# Reshaping a nanobody against glycine cleavage system H protein

The target was the glycine cleavage system H protein from Planctomycetota, a small lipoyl-bearing carrier that shuttles intermediates during glycine breakdown. Its site was a stretch of strands mixing glutamates with hydrophobic residues, flanked by a loop and a helix. The structures and outcomes described here all came from computation, and none was measured in an experiment.

Target sequence: MDPAQLRYAPTHEWVDIQGDTATVGISRFAVDQLTDLLTIELPSVGTHVVAGKSFGEVESVKSVNDVYAPISGEVVAVNEPLAANVQLLSEDPYAKGWLVKIKVADPAEADKLLDYAAYEKKIAEDEH

Starting nanobody (VHH): EVQLVESGGGVVQPGGSLRLSCAASGSLSRFNFVYWYRQAAGIERELIATILNKGITNYVDSVKGRFTISRDNSENTMYLQMNSLRAEDTGLYYCAAKLPVSEGGIRYWGQGTLVTVSS

In silico complex, binder last:
């Protein structure tokens, strides 16, 4: 996926919305902040997630980090291979490193997400 | 509500082996993630191995090939087999188990068992 075509949460989750389905992952910037990724927990298909609430977890050698839902809806697909191949997240965060697909409950929530330009500005300001 | 109790720590020479056990007071099958951590003196606790309920395992590079995590849900016990031990493996070893995020994601911790690798 092209990062410039995605929407972003301030917590570094990306969203690709195609029709009523949102694909969710975490940005290269977020992945680069994590060292020695060991495990990821994702919800099951059928789980209802709420925008801004934790729905998953990434753990590295030294830290535990929540993954927040960027948009509300029902999980309709999970990247099951990711549990055994967590390095896919760091190698290819915008394609093979996708986390879940969500059937969107409220399309208006997408208007609250950052576009690429706004997200790039945010992470540049957070770095210094 | 759930208690985890580690055992099997002790003093061992470099190159030796130890098997750590972690007994759960309740059903271990409730936990989708089971972990071993270690903490050397003056250092923050570090995750070194994890095993999922489906048997998927992950290890930090420094123990890969030497340590094996396993779980036996029928015995409510998890294990860490430690081979080819080195002085830098000395530390306090904790087991932990985590409920799924859907059940609140609560993480339960053991009290730790000491492993000392010295000649």
């Amino acid at each position: 996926m092209d990062p410039a075509q995605l929407r972003y949460a301030p917590t570094h989750e990306w969203v690709d919305i195609q029709g009523d389905t949102a694909t969710v992952g975490i940005s290269r910037f977020a992945v680069d902040q994590l060292t020695d990724l060991l495990t990821i927990e994702l919800p099951s298909v059928g789980t209802h997630v709420v925008a801004g609430k934790s729905f998953g977890e990434v753990e590295s050698v030294k830290s535990v980090n929540d993954v927040y839902a960027p948009i509300s809806g029902e999980v309709v697909a999970v990247n099951e291979p990711l549990a055994a191949n967590v390095q896919l997240l760091s190698e290819d965060p915008y394609a093979k490193g996708w986390l879940v697909k969500i059937k969107v409950a409220d399309p208006a929530e997408a208007d609250k997400l950052l576009d690429y330009a706004a997200y790039e500005k945010k992470i540049a300001e957070d770095e210094h | 509500e759930v208690q985890l109790v580690e055992s099997g720590g002790g003093v061992v020479q470099p190159g030796g082996s130890l098997r750590l056990s972690c007994a759960a007071s309740g059903s271990l099958s409730r936990f989708n993630f089971v972990y071993w951590y270690r903490q050397a003196a003056g250092i923050e606790r570090e995750l070194i191995a994890t095993i999922l309920n489906k048997g998927i395992t992950n290890y930090v590079d420094s123990v890969k090939g030497r340590f094996t995590i396993s779980r036996d849900n029928s015995e409510n016990t998890m294990y860490l087999q430690m081979n080819s031990l080195r002085a830098e493996d000395t530390g306090l070893y904790y087991c932990a188990a985590k409920l799924p995020v859907s059940e609140g994601g609560i993480r339960y911790w053991g009290q730790g068992t000491l492993v000392t690798v010295s000649s």

Residues are numbered sequentially along each chain, not by an antibody scheme. In the starting model, the binder's CDR3 faced target E41, E57 and E59, while CDR1 lay against target T39, I40 and E41. CDR2 reached target L38, T39 and the helix residues A83 and A84, and framework residues extended the interface to the target loop at V61 and K62. Each variant was made from the best design so far, called the working design, and compared with it.

## CDR2 and CDR3 along the target strands

The first change, N58L in CDR2, made predicted affinity fall sharply. Binder N58 had rested against target L38 and formed a hydrogen bond to its backbone. Leucine is close to asparagine in size but has no amide to make that bond, which may be why the variant could not be placed reliably on the target.

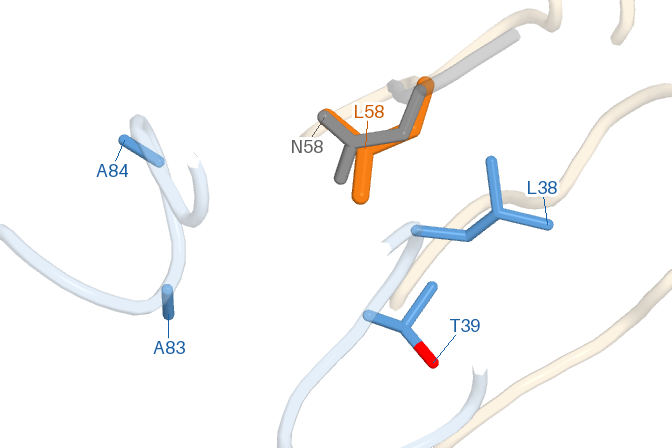
Close-up of N58L near target L38, T39, A83 and A84, with the old side chain in gray, the new one in orange and target residues in blue. The close-ups each come from a single predicted structure, whose polar contacts are dashed; the text goes by what most predictions agree on, which may be fewer bonds.

K98R, in CDR3, gave a much poorer predicted binder. Binder K98 had formed a salt bridge with target E41 and lain against target E57, whereas the arginine variant had no well-defined binding mode. Since the positive charge was preserved, the longer side chain and its broad guanidinium group were the likely difficulty.

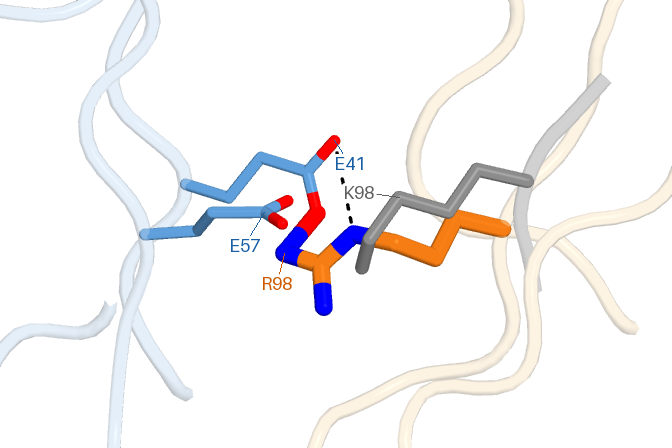
The K98R change beside target E41 and E57.

With N58M in CDR2, computed binding went down steeply. Methionine is flexible enough to adapt to a hydrophobic neighbor such as target L38, yet no dependable complex emerged. Like leucine, it lacks a side-chain donor for the target backbone, which suggested that adaptable packing could not replace the hydrogen bond.

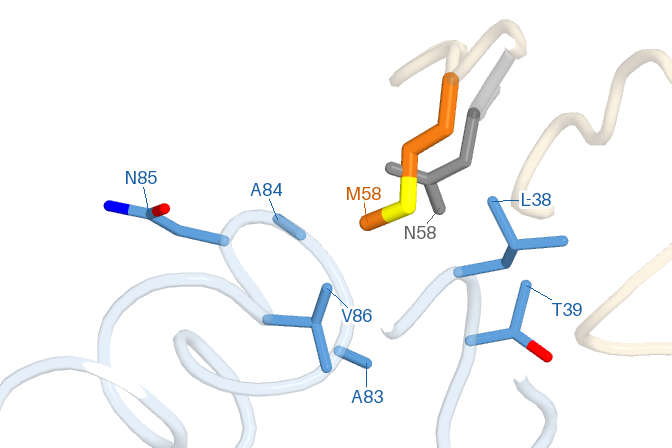
N58M shown with target L38, T39 and the stretch from A83 to V86.

## Along the CDR3 loop

L99Y, in CDR3, was predicted to be helpful and became part of the working design. Binder L99 had only grazed target E41, and the tyrosine made no lasting contact with the target, so its own contacts did not explain the gain. The aromatic ring may have influenced how the loop sat, but that was only a possibility.

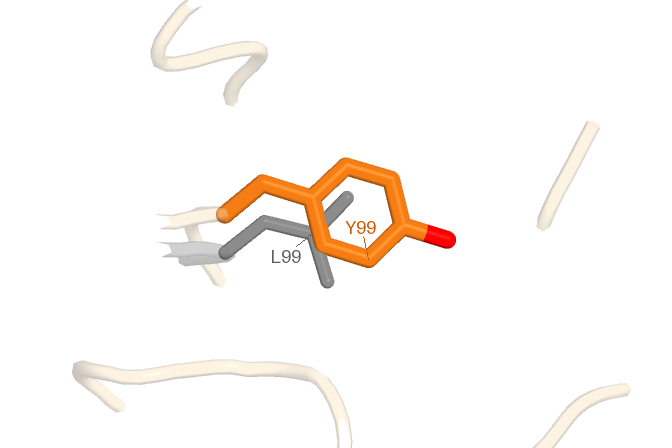
The L99Y change, with no target residue near enough to be drawn.

Predicted affinity decreased greatly with E103V, farther along CDR3. Binder E103 had no persistent contact with the target, yet replacing it left the nanobody's placement uncertain. Contacts offered no explanation, although a hydrophobic, beta-branched valine might have altered the loop's shape.

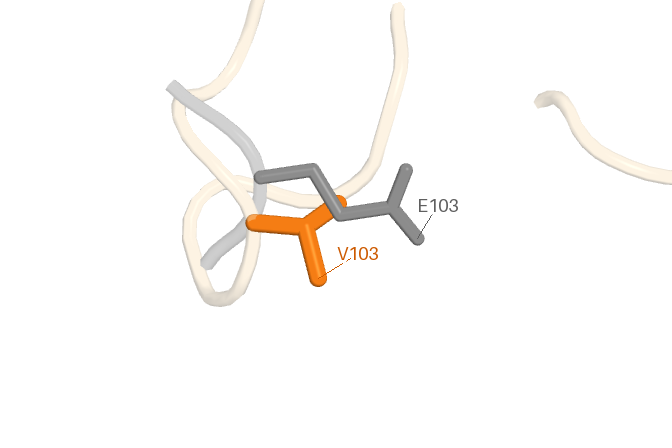
A view of E103V, which has no target residue within drawing range.

## Polar contacts in CDR2 and CDR3

The CDR2 change N58A was predicted to be very harmful. In the working design, which now carried Y99, binder N58 hydrogen-bonded to the backbones of target L38 and A83 while leaning on L38. Alanine removed the amide that linked strand and helix, and the model no longer settled on a complex. So small a residue was unlikely to clash, which pointed to lost interactions as the cause.

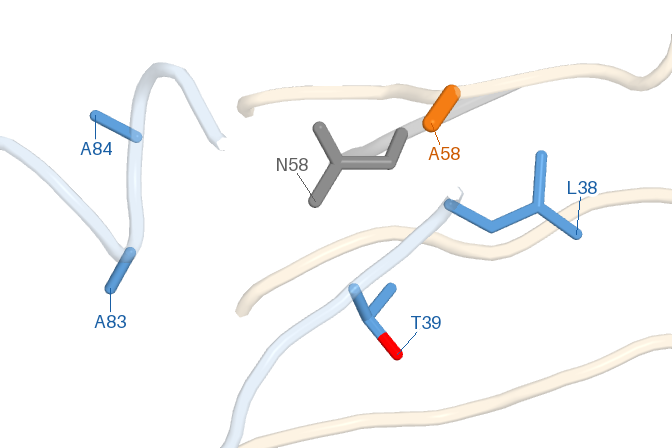
N58A alongside target L38, T39, A83 and A84.

N58Y, at the same position, produced a far poorer predicted binder. It too had no trustworthy placement. Tyrosine can donate a hydrogen bond, but its hydroxyl lies at the far end of a rigid ring, well beyond the reach of asparagine. Taken with leucine, methionine and alanine, it suggested that the target backbone called for a compact polar group at a particular distance.

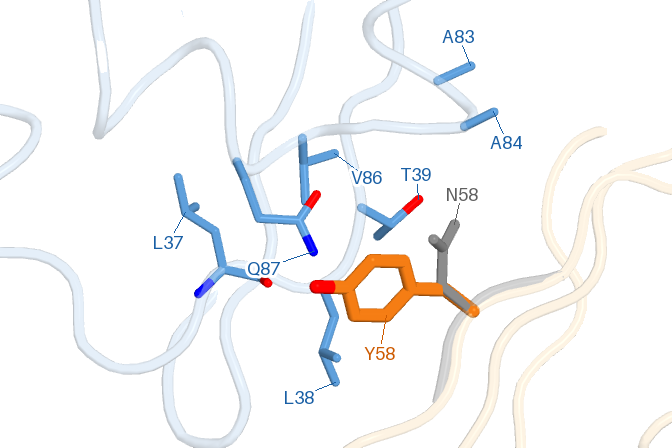
The N58Y variant laid onto the earlier design's pose, near target residues including L38, T39, A83 and V86.

Computed binding went far down after K98T in CDR3. In this working design, binder K98 formed salt bridges with target E41 and E57. Threonine is short and neutral, so it could presumably neither reach those carboxylates nor offset their charge, and the bound arrangement became uncertain.

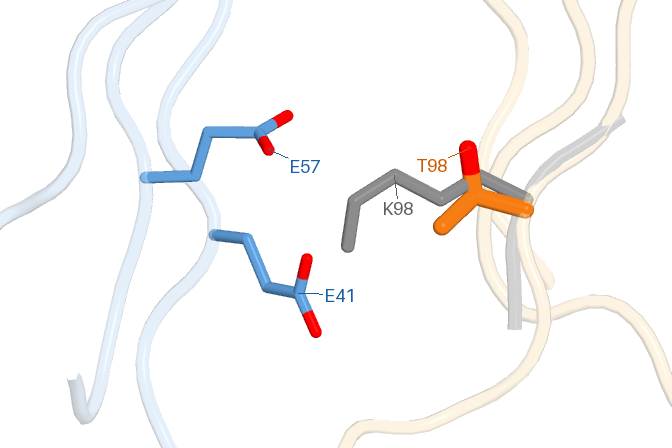
The K98T variant superimposed on the earlier design's pose, with target E41 and E57.

## CDR1 and CDR3 around target E41 and E57

F33L, in CDR1, was predicted to be harmless, leaving computed binding about the same. Binder F33 sat against target E41 in the working design, and leucine did likewise. A hydrophobic side chain of moderate size seemed sufficient, with no evident need for an aromatic ring. As the change brought no gain, the working design kept F33.

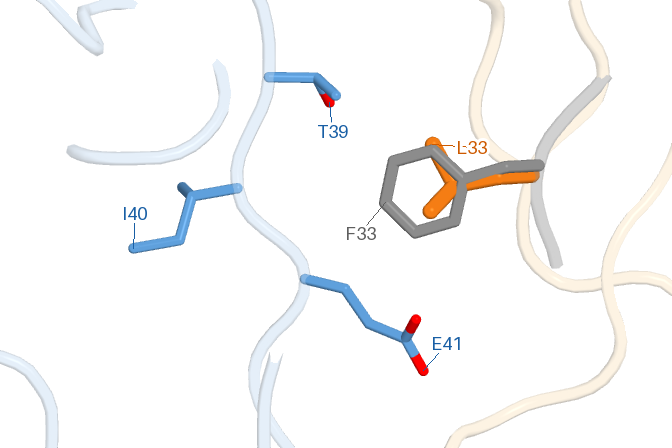
F33L next to target T39, I40 and E41.

The CDR3 change V101E caused a large fall in predicted affinity. Binder V101 had made a backbone hydrogen bond to target E41 and nestled against target E41, F55 and G56. With glutamate, no convincing complex was found. The change probably both removed hydrophobic packing and brought a negative charge up to an already acidic surface.

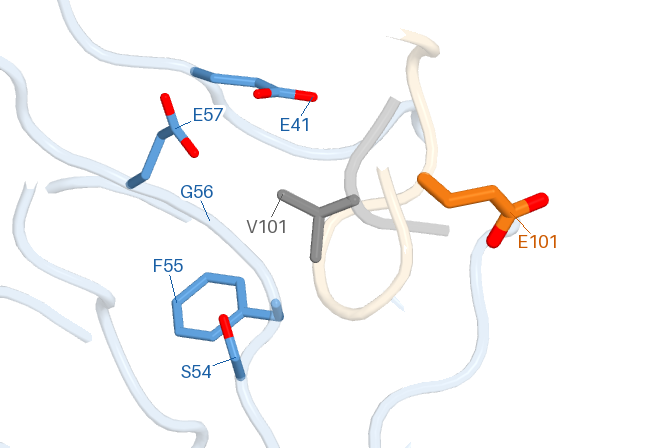
V101E among target E41, S54, F55, G56 and E57.

V101P was also predicted to be severely harmful. Proline is nonpolar and about the size of valine, but the nanobody again lacked a clear position on the target. Its ring removes the backbone NH and restricts the chain's angles, either of which could have disrupted the main-chain hydrogen bond to target E41.

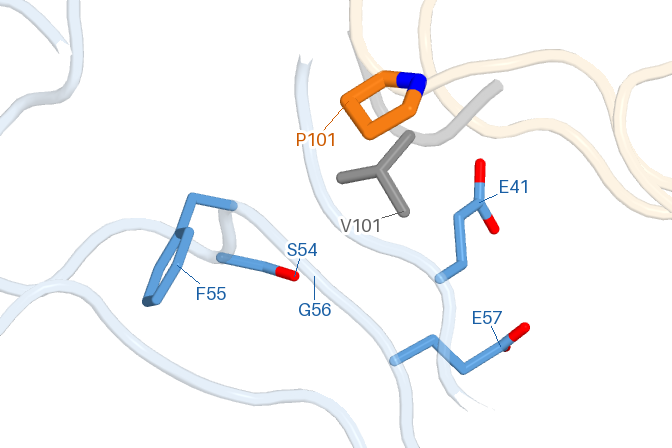
V101P viewed with target E41 and the segment from S54 to E57.

With Y35A in CDR1, predicted affinity decreased. Binder Y35 had only brushed target E57 and E59, and alanine made no regular contact at all. Nearby, binder F33 lost its packing against target E41. This suggested that a long side chain at position 35 helped to support its neighbor, even while contributing little direct contact.

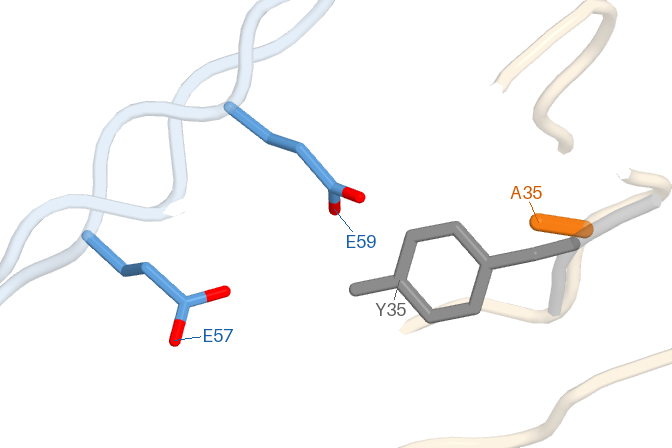
The Y35A change with target E57 and E59.

P100H, in CDR3, sent computed binding down markedly. Binder P100 had made only glancing contact with target E41, too little to explain why the histidine variant had no reliable bound structure. Proline's rigidity may have held the loop so that binder K98 and V101 could meet the target together.

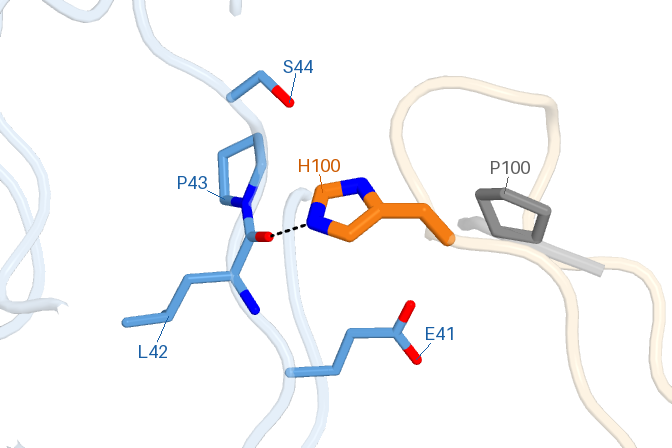
P100H near target E41, L42, P43 and S44.

K98R was tried again, now alongside Y99, and predicted affinity once more fell sharply. The lysine's salt bridges to target E41 and E57 gave way to an ill-defined complex. Seeing the same result in both backgrounds strengthened the inference that the shape of the charged group mattered here.

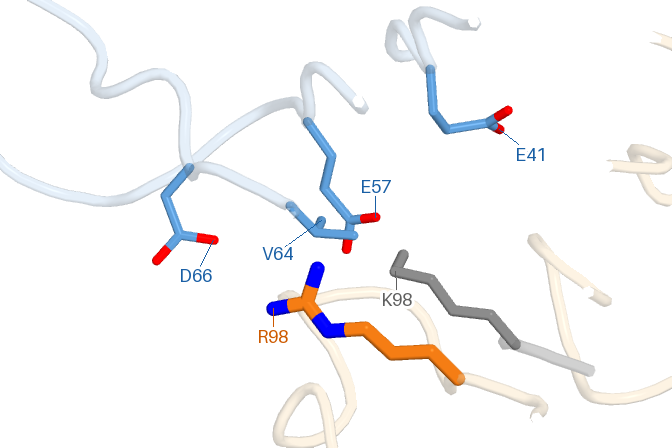
K98R with target E41, E57, V64 and D66.

## CDR2 and the target helix

L52D, in CDR2, gave a much better predicted binder and joined L99Y in the working design. Binder L52 had lain at the fringe of target T39 and A83, and the aspartate had no sustained target contact. The new interaction appeared elsewhere, as a salt bridge between binder K54 and target E80 in the helix. Aspartate often stabilizes turns through local hydrogen bonds, so it may have organized CDR2 in a way that presented the lysine to the target.

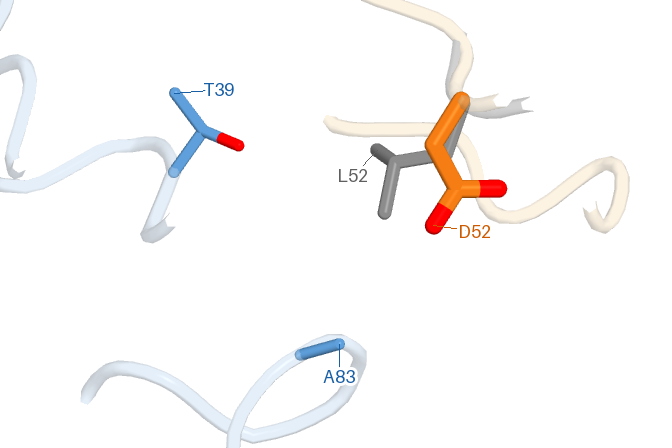
L52D shown beside target T39 and A83.

Predicted affinity fell with I56D, also in CDR2. Binder I56 had covered target A83 and A84, while aspartate kept contact with A84 alone. The methyl groups of these alanines suit a hydrophobic partner, so the shorter, charged side chain probably gave up packing and paid a penalty for shedding water. The working design retained I56.

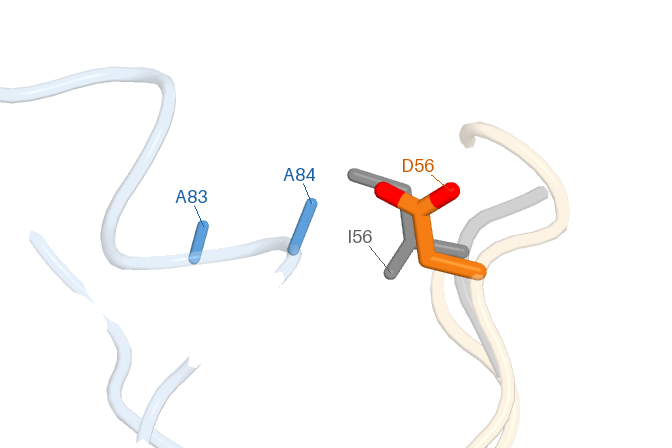
I56D against target A83 and A84.

## Facing the target's strand glutamates

K98H, in CDR3, was predicted to be strongly harmful. Binder K98 had paired with target E41 and rested on target E57, and the histidine variant could not be positioned with any certainty. Histidine is shorter than lysine and mostly uncharged at neutral pH. Together with arginine and threonine, it implied a need for lysine's combination of charge, reach and slenderness.

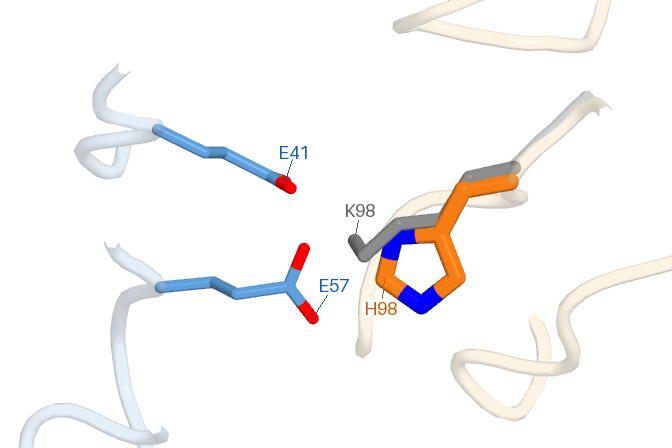
The K98H variant overlaid on the earlier design's pose, with target E41 and E57.

With Y35K in CDR1, predicted affinity rose, and the change was carried forward. Where tyrosine had scarcely reached target E57 and E59, lysine formed a salt bridge with E59. Binder F33 also gained packing against target T39, and binder Y37 against target E59. Unlike alanine, lysine kept a long side chain here, and it probably benefited from adding a charge that complemented the acidic strand.

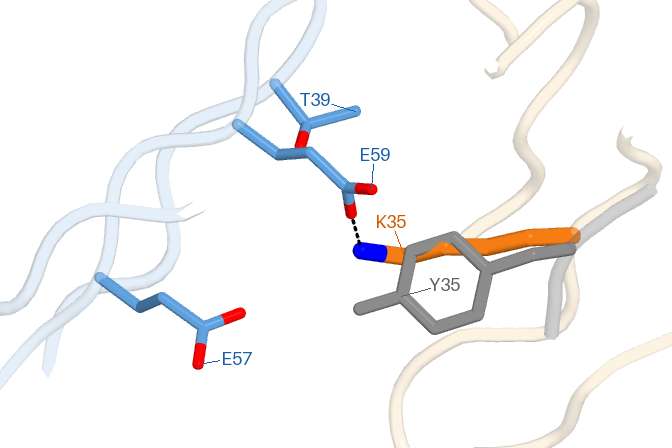
Y35K near target T39, E57 and E59.

## The whole interface

The best design overall carried Y35K, L52D and L99Y. It was a far better predicted binder than the starting nanobody, and its interface was modelled with confidence.

Final sequence: EVQLVESGGGVVQPGGSLRLSCAASGSLSRFNFVKWYRQAAGIERELIATIDNKGITNYVDSVKGRFTISRDNSENTMYLQMNSLRAEDTGLYYCAAKYPVSEGGIRYWGQGTLVTVSS

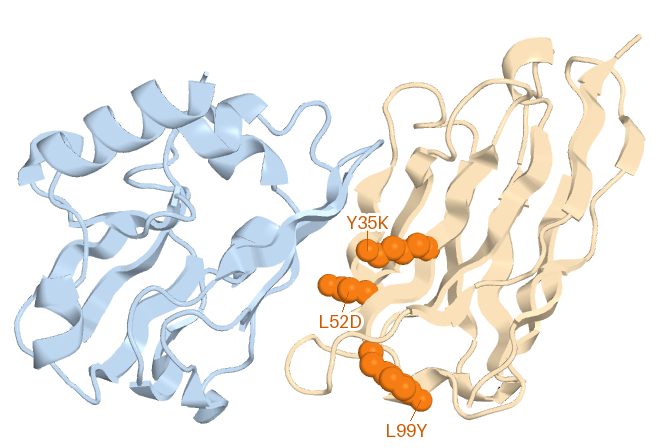
The whole final complex, with the target in pale blue, the binder in pale orange and the side chains that differ from the start as orange spheres.

The predictions favored positive charge facing the target's glutamates. Binder K98 paired with target E41 and E57, binder K35 with target E59, binder R107 with target E57 and E59, and binder K54 with target E80. Position 98 favored lysine over every replacement tried, including arginine.

Around these charges, the models preferred asparagine at binder position 58 for bonding to the target backbone, and valine at 101 for packing and a main-chain hydrogen bond. Hydrophobic isoleucine suited binder position 56, against the helix, and either phenylalanine or leucine served at 33. The binder's framework residues Y37, E46, L47 and V60 covered the region around target E59 and V61, although neither they nor binder R107 and K54 were varied.

Binder residues with little direct contact mattered too: the predictions favored D52, Y99, P100 and E103, possibly for their effects on loop shape. They argued against acidic side chains at binder positions 56 and 101, proline at 101, trimming position 35 to alanine, and replacing N58 or K98, even with a residue of similar size or charge.